Interface mutations in a minibinder against the ribonuclease P protein component

A surface crowded with arginine poses a particular chemical problem. Each arginine offers a positive charge, hydrogen-bond donors and a long stem that can lie against nonpolar groups, but it is also flexible and well hydrated, so a binder must repay the cost of taking it out of water. The target here, the ribonuclease P protein component from Actinomycetota, presented such a site, with arginines on helices and loops around a stretch of β-sheet. The binder was a 63-residue, three-helix miniprotein. All structures and effects described here were computed by comparing predicted interfaces, and none was measured.

Target sequence: MPTVGLIRRLRFRDDFLALRRDGRTVRRGPLEVRFRAFDGDQRNSHGCEPRVAYAISRAVGGAVVRNRIRRRLRVLMTDLLDRVDGPPGGDFLVRVLPAAASCDHATLGHHLAAAVGEFSSEEIR

Starting binder sequence: EPFDVELLFYIYEDYADETEGDLEEIREIFSELYEEVKKYGSEEDIEKFIEMYEEYIREVLAR

Folding the sequences together gives this model.
């Protein structure tokens, strides 16, 4: 059975509310990334995996285009979150804003890495 | 903290796109969201959900 637990879905209303209330937001180009680190109780739960939700504006394109972007961003997020020097575990919301329609995928990847990298610095203080 | 139906719809679109066009799974996924919209959203949120759902289904069927 392939491992599907490296990045989990963020679906529960209370978790979205906490992310909106307490999360830090970074914008890079047409990407807006919001992040809320797990608290001490969550980190002490052993094997706590990050959770990621993607919100892709319909102005970016039709479902096929949005699905392609999402799959690319999901692969990149997996790589970024698996790094030893990556951000701490937590909840992420990745928003793809309408301006992404004019942005090639390599550039989107650079923006994602830059935004996620801001949260690595937050953990170090 | 206002209920944000548009944001939630985009998030659930991501889950629905993973089904690769399976209309039964898509309906099930959005049924979950619709229950949240009915419980916590306004009448305007319900109208917005329906509008976005019809548009999404049209996109799926046009594939």
């Amino acid at each position: 059975m392939p491992t599907v637990g490296l990045i989990r879905r963020l679906r529960f209303r209370d978790d979205f509310l906490a992310l909106r209330r307490d999360g830090r937001t970074v914008r890079r180009g047409p990407l807006e990334v919001r992040f809320r680190a797990f608290d001490g109780d969550q980190r002490n739960s052993h094997g706590c995996e990050p959770r990621v939700a993607y919100a892709i504006s319909r102005a970016v394109g039709g479902a096929v285009v949005r699905n392609r972007i999402r799959r690319r961003l999901r692969v990149l997020m997996t790589d970024l979150l698996d790094r030893v020097d990556g951000p701490p575990g937590g909840d992420f919301l990745v928003r793809v804003l309408p301006a992404a329609a004019s942005c090639d995928h390599a550039t989107l990847g650079h923006h994602l890495a830059a935004a996620v990298g801001e949260f690595s610095s937050e953990e170090i203080r | 903290e206002p209920f944000d139906v548009e944001l939630l719809f985009y998030i659930y679109e991501d889950y629905a796109d993973e089904t690769e066009g399976d209309l039964e799974e898509i309906r099930e996924i959005f049924s979950e969201l619709y229950e949240e919209v009915k419980k916590y959203g306004s009448e305007e949120d319900i109208e917005k959900f329906i509008e976005m759902y019809e548009e999404y289904i049209r996109e799926v069927l046009a594939r």

Each trial mutated the best design so far, called the incumbent, and was judged against it. Mutated positions always belong to the binder.

Trial 1. I11->G, in the first helix, was predicted to weaken binding. The isoleucine had rested against target F16, A53 and L93, a nonpolar patch amid the charges. With glycine, the binder could not be placed reliably, so its new contacts were uncertain. Removing the side chain probably left the patch uncovered and may also have loosened the helix. I11 was kept.

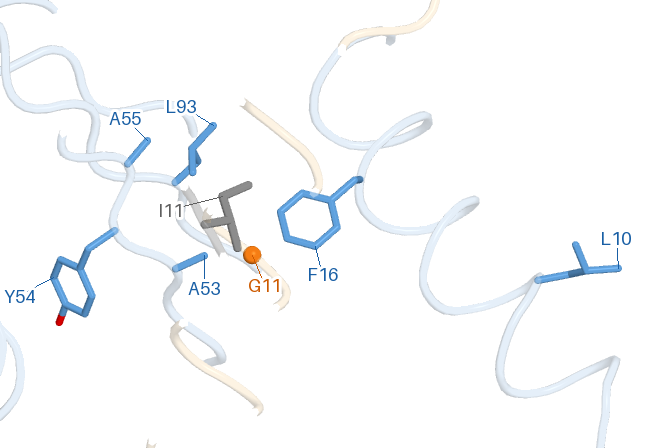
I11->G near target F16, A53 and L93, with the old side chain in gray, the new one in orange and target residues in blue. Each close-up shows one of several predicted models, with close polar atoms joined by dashes; the text follows the consensus of the predictions, so the two can differ.

Trial 2. E1->Y, at the N-terminus, left predicted affinity about the same. The glutamate had only grazed target L17, R20 and R21, whereas the tyrosine lay against R20. A contact made from a mobile chain end may have been worth little, and the incumbent stood.

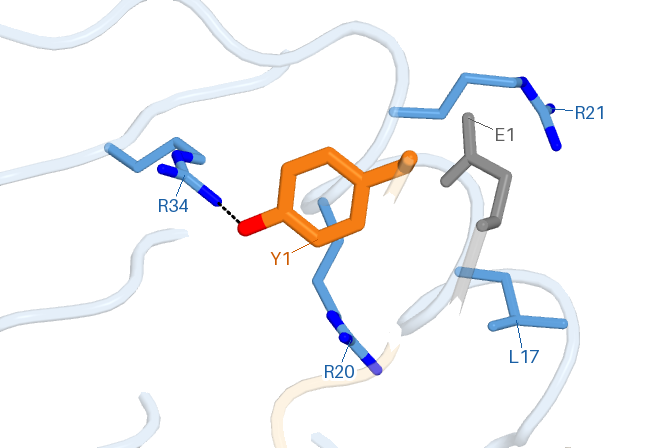
E1->Y with target L17, R20, R21 and R34.

Trial 3. D17->Y, in the first helix, was predicted to strengthen binding. The aspartate had touched target N67 without forming a salt bridge. Tyrosine kept that contact and extended to target R70, although binder D14 stopped packing against R70. An aromatic face suits the flat guanidinium group and stem of arginine, which plausibly made it more useful here than an unpaired charge. This design became the incumbent.

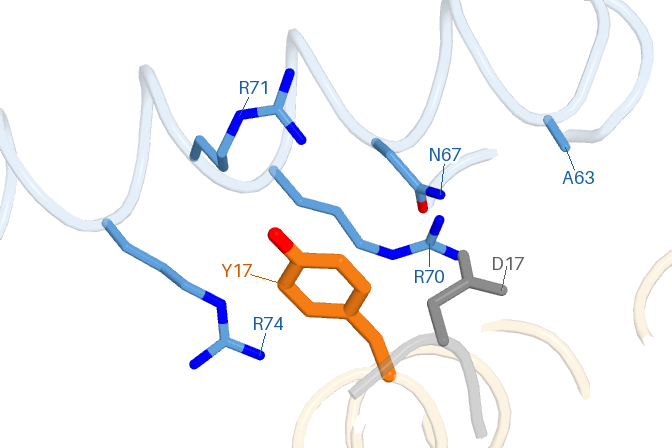
D17->Y with target N67, R70, R71 and R74.

Trial 4. E13->D, also in the first helix, came out behind in the prediction. Glutamate had formed salt bridges with target R58, R66 and R70, while aspartate held only R70. The charge was identical, so the likely fault was reach: one methylene shorter, the side chain could no longer span this arginine cluster. E13 stayed.

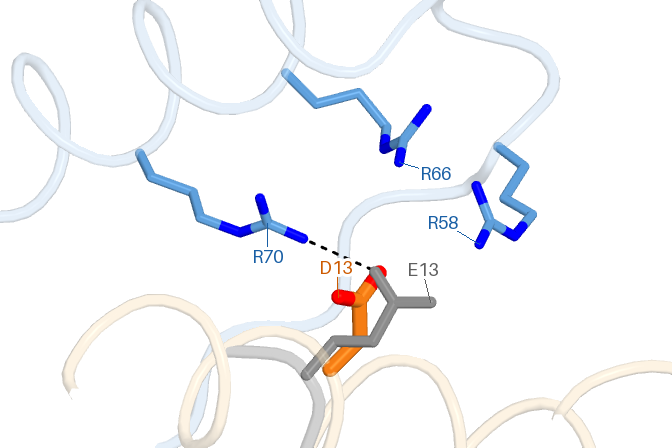
E13->D with target R58, R66 and R70.

Trial 5. E18->D, near the end of the first helix, gave higher predicted affinity. Aspartate preserved the salt bridge to target R74 but gave up the glutamate's packing against it. Elsewhere, binder E1 settled against target R20 and binder Y17 against target R71, while binder E13 lost its bridge to R70. The shorter acid may have let the helix seat differently, though these mixed changes did not establish a cause. D18 was carried forward.

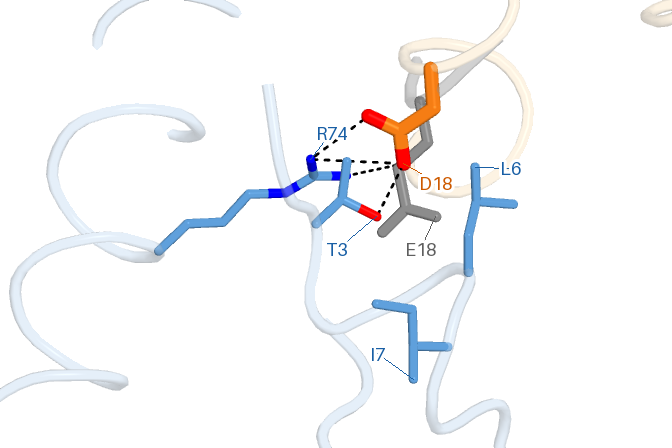
E18->D with target T3, L6, I7 and R74.

Trial 6. Y10->D, in the middle of the first helix, came out ahead in the prediction. Tyrosine had lain along target A55, I56, S57 and R58 and hydrogen-bonded to the R58 backbone. Aspartate touched only A55 and I56, so the local contacts did not explain the gain. Binder E13 did recover its bridge to R70, and extra negative charge may have suited the basic surroundings. The mutation joined the incumbent.

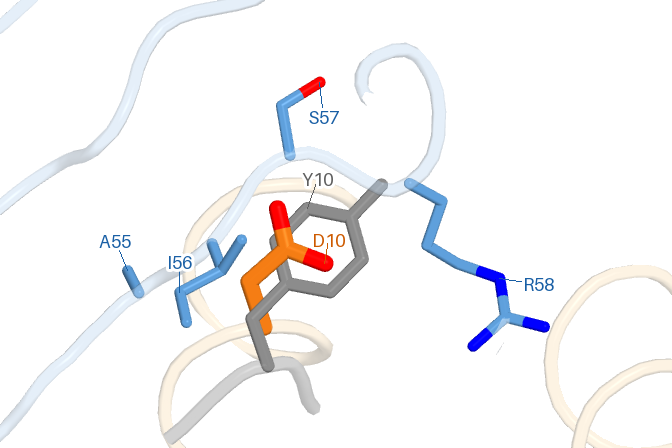
Y10->D with target A55, I56, S57 and R58.

Trial 7. With D18->E, which restored the original residue, predicted binding was weaker. Glutamate again both paired with and lay against target R74, and binder E13 gained packing on R70. However, binder Y17 lost a hydrogen bond to target R71, and binder E1 and E32 lost salt bridges to target R20 and R9. As in trial 5, the shorter acid seemed to accommodate the wider interface better. D18 remained.

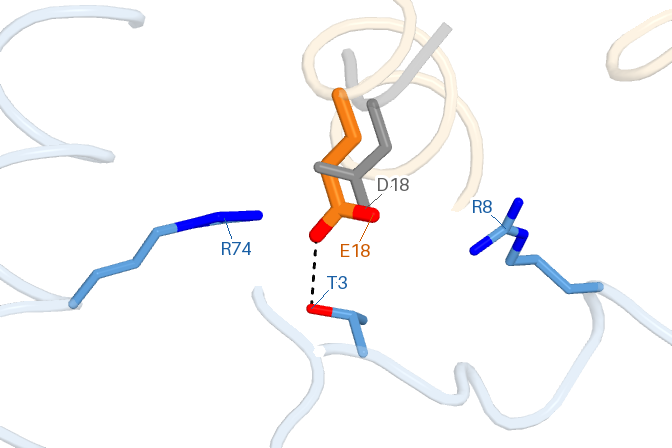
D18->E with target T3, R8 and R74.

Trial 8. D14->E, at the center of the first helix's binding face, lowered predicted affinity. Aspartate had nestled against target Y54 and R70, with salt bridges to R70 and R74. Glutamate added a hydrogen bond to the Y54 backbone and packing against R74, but lost the R70 bridge. The longer chain apparently carried its charge beyond the spot where both arginines could share it. D14 was retained.

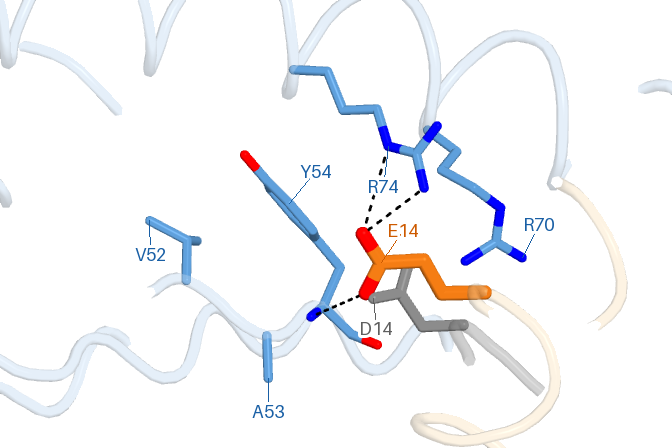
D14->E with target Y54, R70 and R74.

Trial 9. L7->Q and D14->N, both in the first helix, were together predicted to weaken binding greatly. Leucine had rested on target R95, whereas glutamine only brushed A55, L93 and R95. Asparagine hydrogen-bonded to Y54, R70 and R74 but could not reproduce the aspartate's salt bridges, and binder E32 lost its bridge to target R9. Lost nonpolar contact and lost charge were both plausible causes, and the trial could not separate them. Neither mutation was kept.

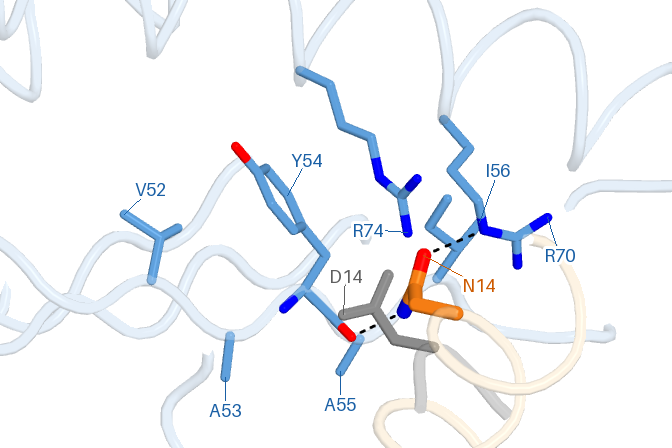
D14->N with target Y54, R70 and R74.

Trial 10. E13->D, now tested alongside D10 and D18, again gave weaker predicted binding. This time aspartate reached target R66 as well as R70, and binder E32 gained a salt bridge to target R11. The bridge to R58 was missing in both aspartate variants, which supported the inference that position 13 needed the length of glutamate. The incumbent was unchanged.

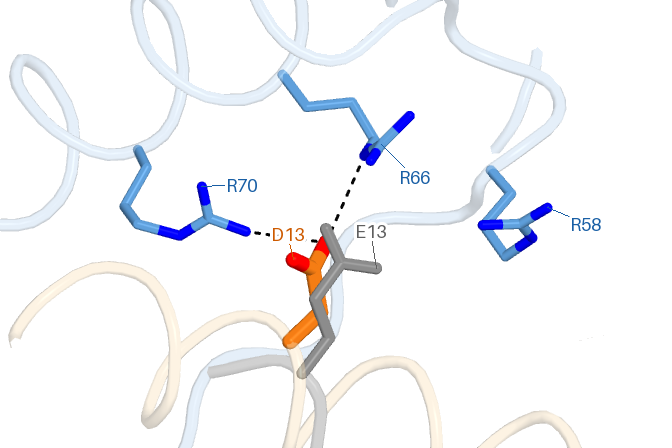
E13->D with target R58, R66 and R70.

Trial 11. Y15->Q in the first helix and E20->G in the following loop made no appreciable difference to predicted affinity. Tyrosine had leaned on target R8 and R9, while glutamine merely skimmed R11. Position 20 had no lasting target contact with either residue. Unless the mutations offset each other, the ring's contacts contributed little. The pair was not adopted.

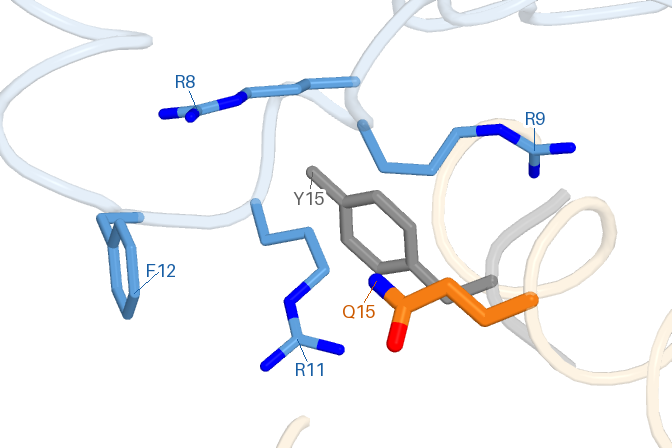
Y15->Q with target R8, R9, R11 and F12.

Trial 12. E36->H, in the second helix, came out level in the prediction. Glutamate had been only loosely in touch with target R13, whereas histidine lay against it and formed a hydrogen bond. The closer contact may simply have balanced the loss of a favorable charge. E36 was left in place.

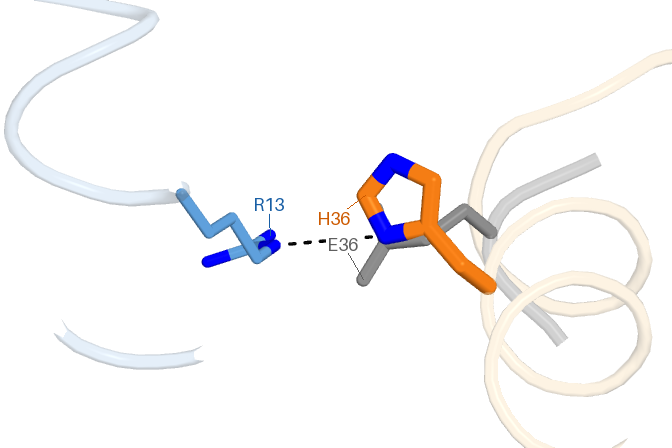
E36->H with target R13.

Trial 13. L8->Q in the first helix and G21->A in the loop after it together raised predicted affinity. Glutamine gave up the leucine's contact with target F16, and neither residue at position 21 engaged the target steadily. Elsewhere, binder F9 met target R58, binder E13 packed against R70, and the backbone of binder I11 hydrogen-bonded to target R9. The binder's Y17 lost its hydrogen bond to R71, and its E32 the bridge to R9. The benefit was probably indirect, perhaps a shift of the helix or a stiffer loop, and could not be assigned to either mutation. Both were carried forward.

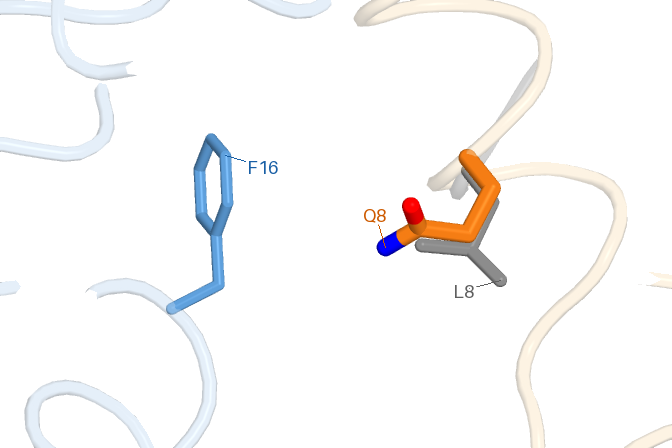
L8->Q with target F16.

Trial 14. After E1->Q, predicted binding was essentially unchanged. Glutamine rested against target R20 just as glutamate had. Together with trial 2, this suggested that the terminal residue did not need its negative charge. The incumbent kept E1.

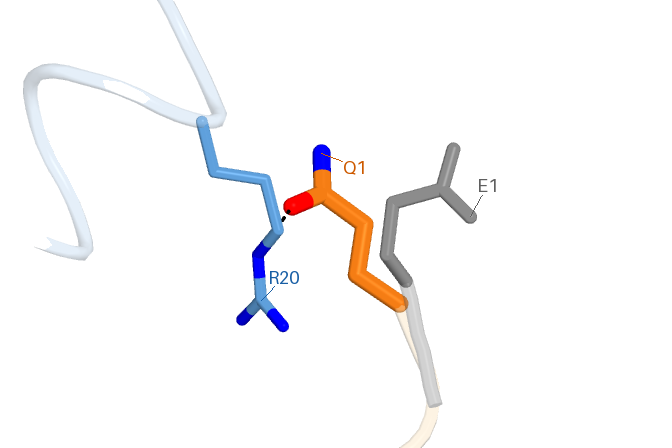
E1->Q with target R20.

Trial 15. L7->K in the first helix and Y40->F in the second came out far behind in the prediction. Leucine had covered target L93 and R95, and tyrosine had lain against target R13. The mutant had no dependable modelled placement, so its contacts could not be read. A lysine facing R95 would be expected to meet repulsion, but an effect of the missing tyrosine hydroxyl could not be excluded. Both mutations were discarded.

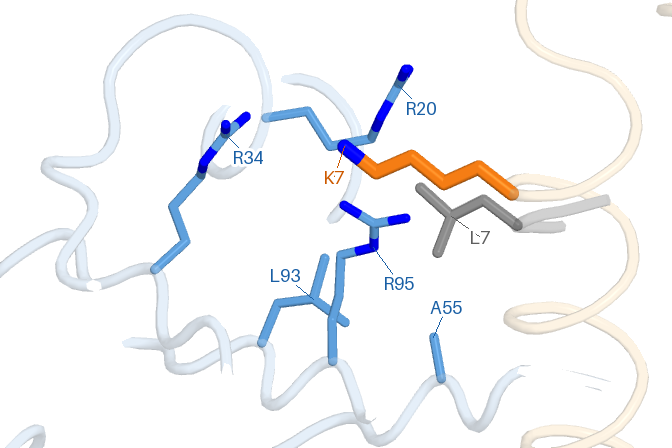
L7->K with target A55, L93 and R95.

Trial 16. E13->Q was predicted to weaken binding. The glutamate's salt bridges to target R58, R66 and R70 gave way to glancing contacts, and binder F9 came away from R58. Glutamine has nearly the same length but no charge, so this result and the aspartate trials implied that both properties mattered. E13 was preserved.

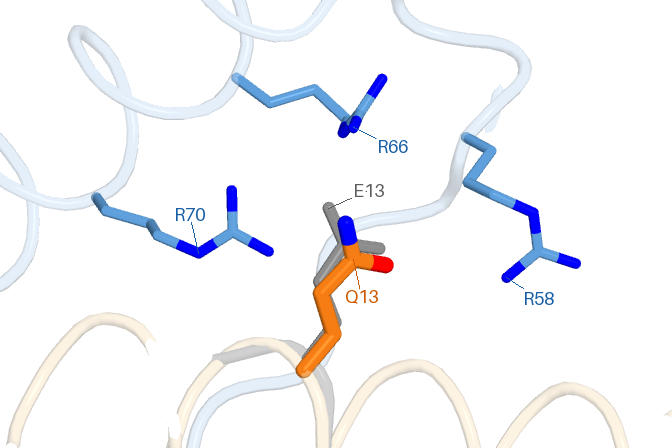
E13->Q with target R58, R66 and R70.

Trial 17. With E1->K and Y17->L, predicted affinity was much lower. Lysine still lay against target R20, but leucine touched only R70 where tyrosine had spanned N67, R70 and R74. Binder E13 also lost its hold on R70, and binder F9 its contact with R58. The earlier tolerance at position 1 pointed toward the lost ring, although a positive charge there had not been tested alone and may have contributed. The pair was rejected.

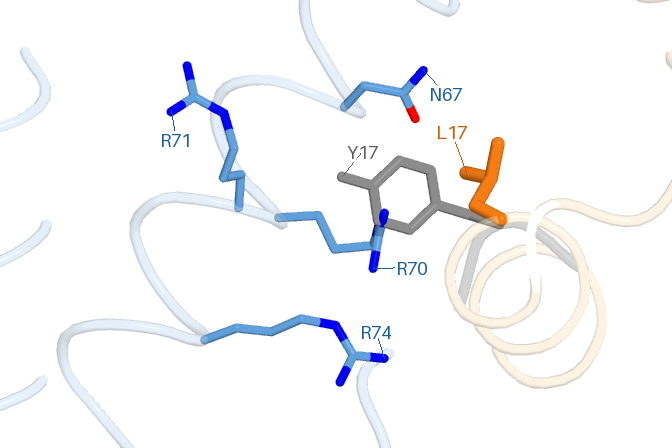
Y17->L with target N67, R70, R71 and R74.

The best design overall was the incumbent from trial 13, carrying L8->Q, Y10->D, D17->Y, E18->D and G21->A. Its interface was modelled with confidence, and its predicted binding was far stronger than that of the starting design.

Final binder sequence: EPFDVELQFDIYEDYAYDTEADLEEIREIFSELYEEVKKYGSEEDIEKFIEMYEEYIREVLAR

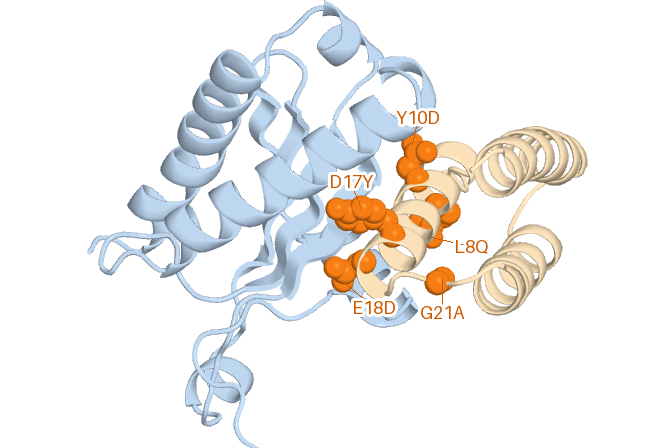
The final complex, with the target in pale blue, the binder in pale orange and the side chains that differ from the start as orange spheres.

Against this target, the predictions favored a first helix bearing acids of well-matched length. Binder position 13 needed glutamate to span target R58, R66 and R70. Aspartate was preferred to glutamate at positions 14 and 18, which in the final model paired with target R9 and R74, with D14 also holding R70. Aspartate also outperformed tyrosine at position 10, beside target A55 and I56.

The predictions further favored isoleucine at binder position 11, over target F16 and L93, and tyrosine at 17, across target N67, R70 and R74. Leucine at 7, against target L93 and R95, appeared worth keeping, although it was only replaced in paired mutations. Binder E36, Y40 and E59 supplied flanking contacts, while positions 1 and 36, and apparently 15, tolerated the neutral replacements tried. The changes to avoid were resizing or neutralizing the central acids, stripping the nonpolar side chain from position 11 and, less certainly, introducing lysine beside the target's arginines.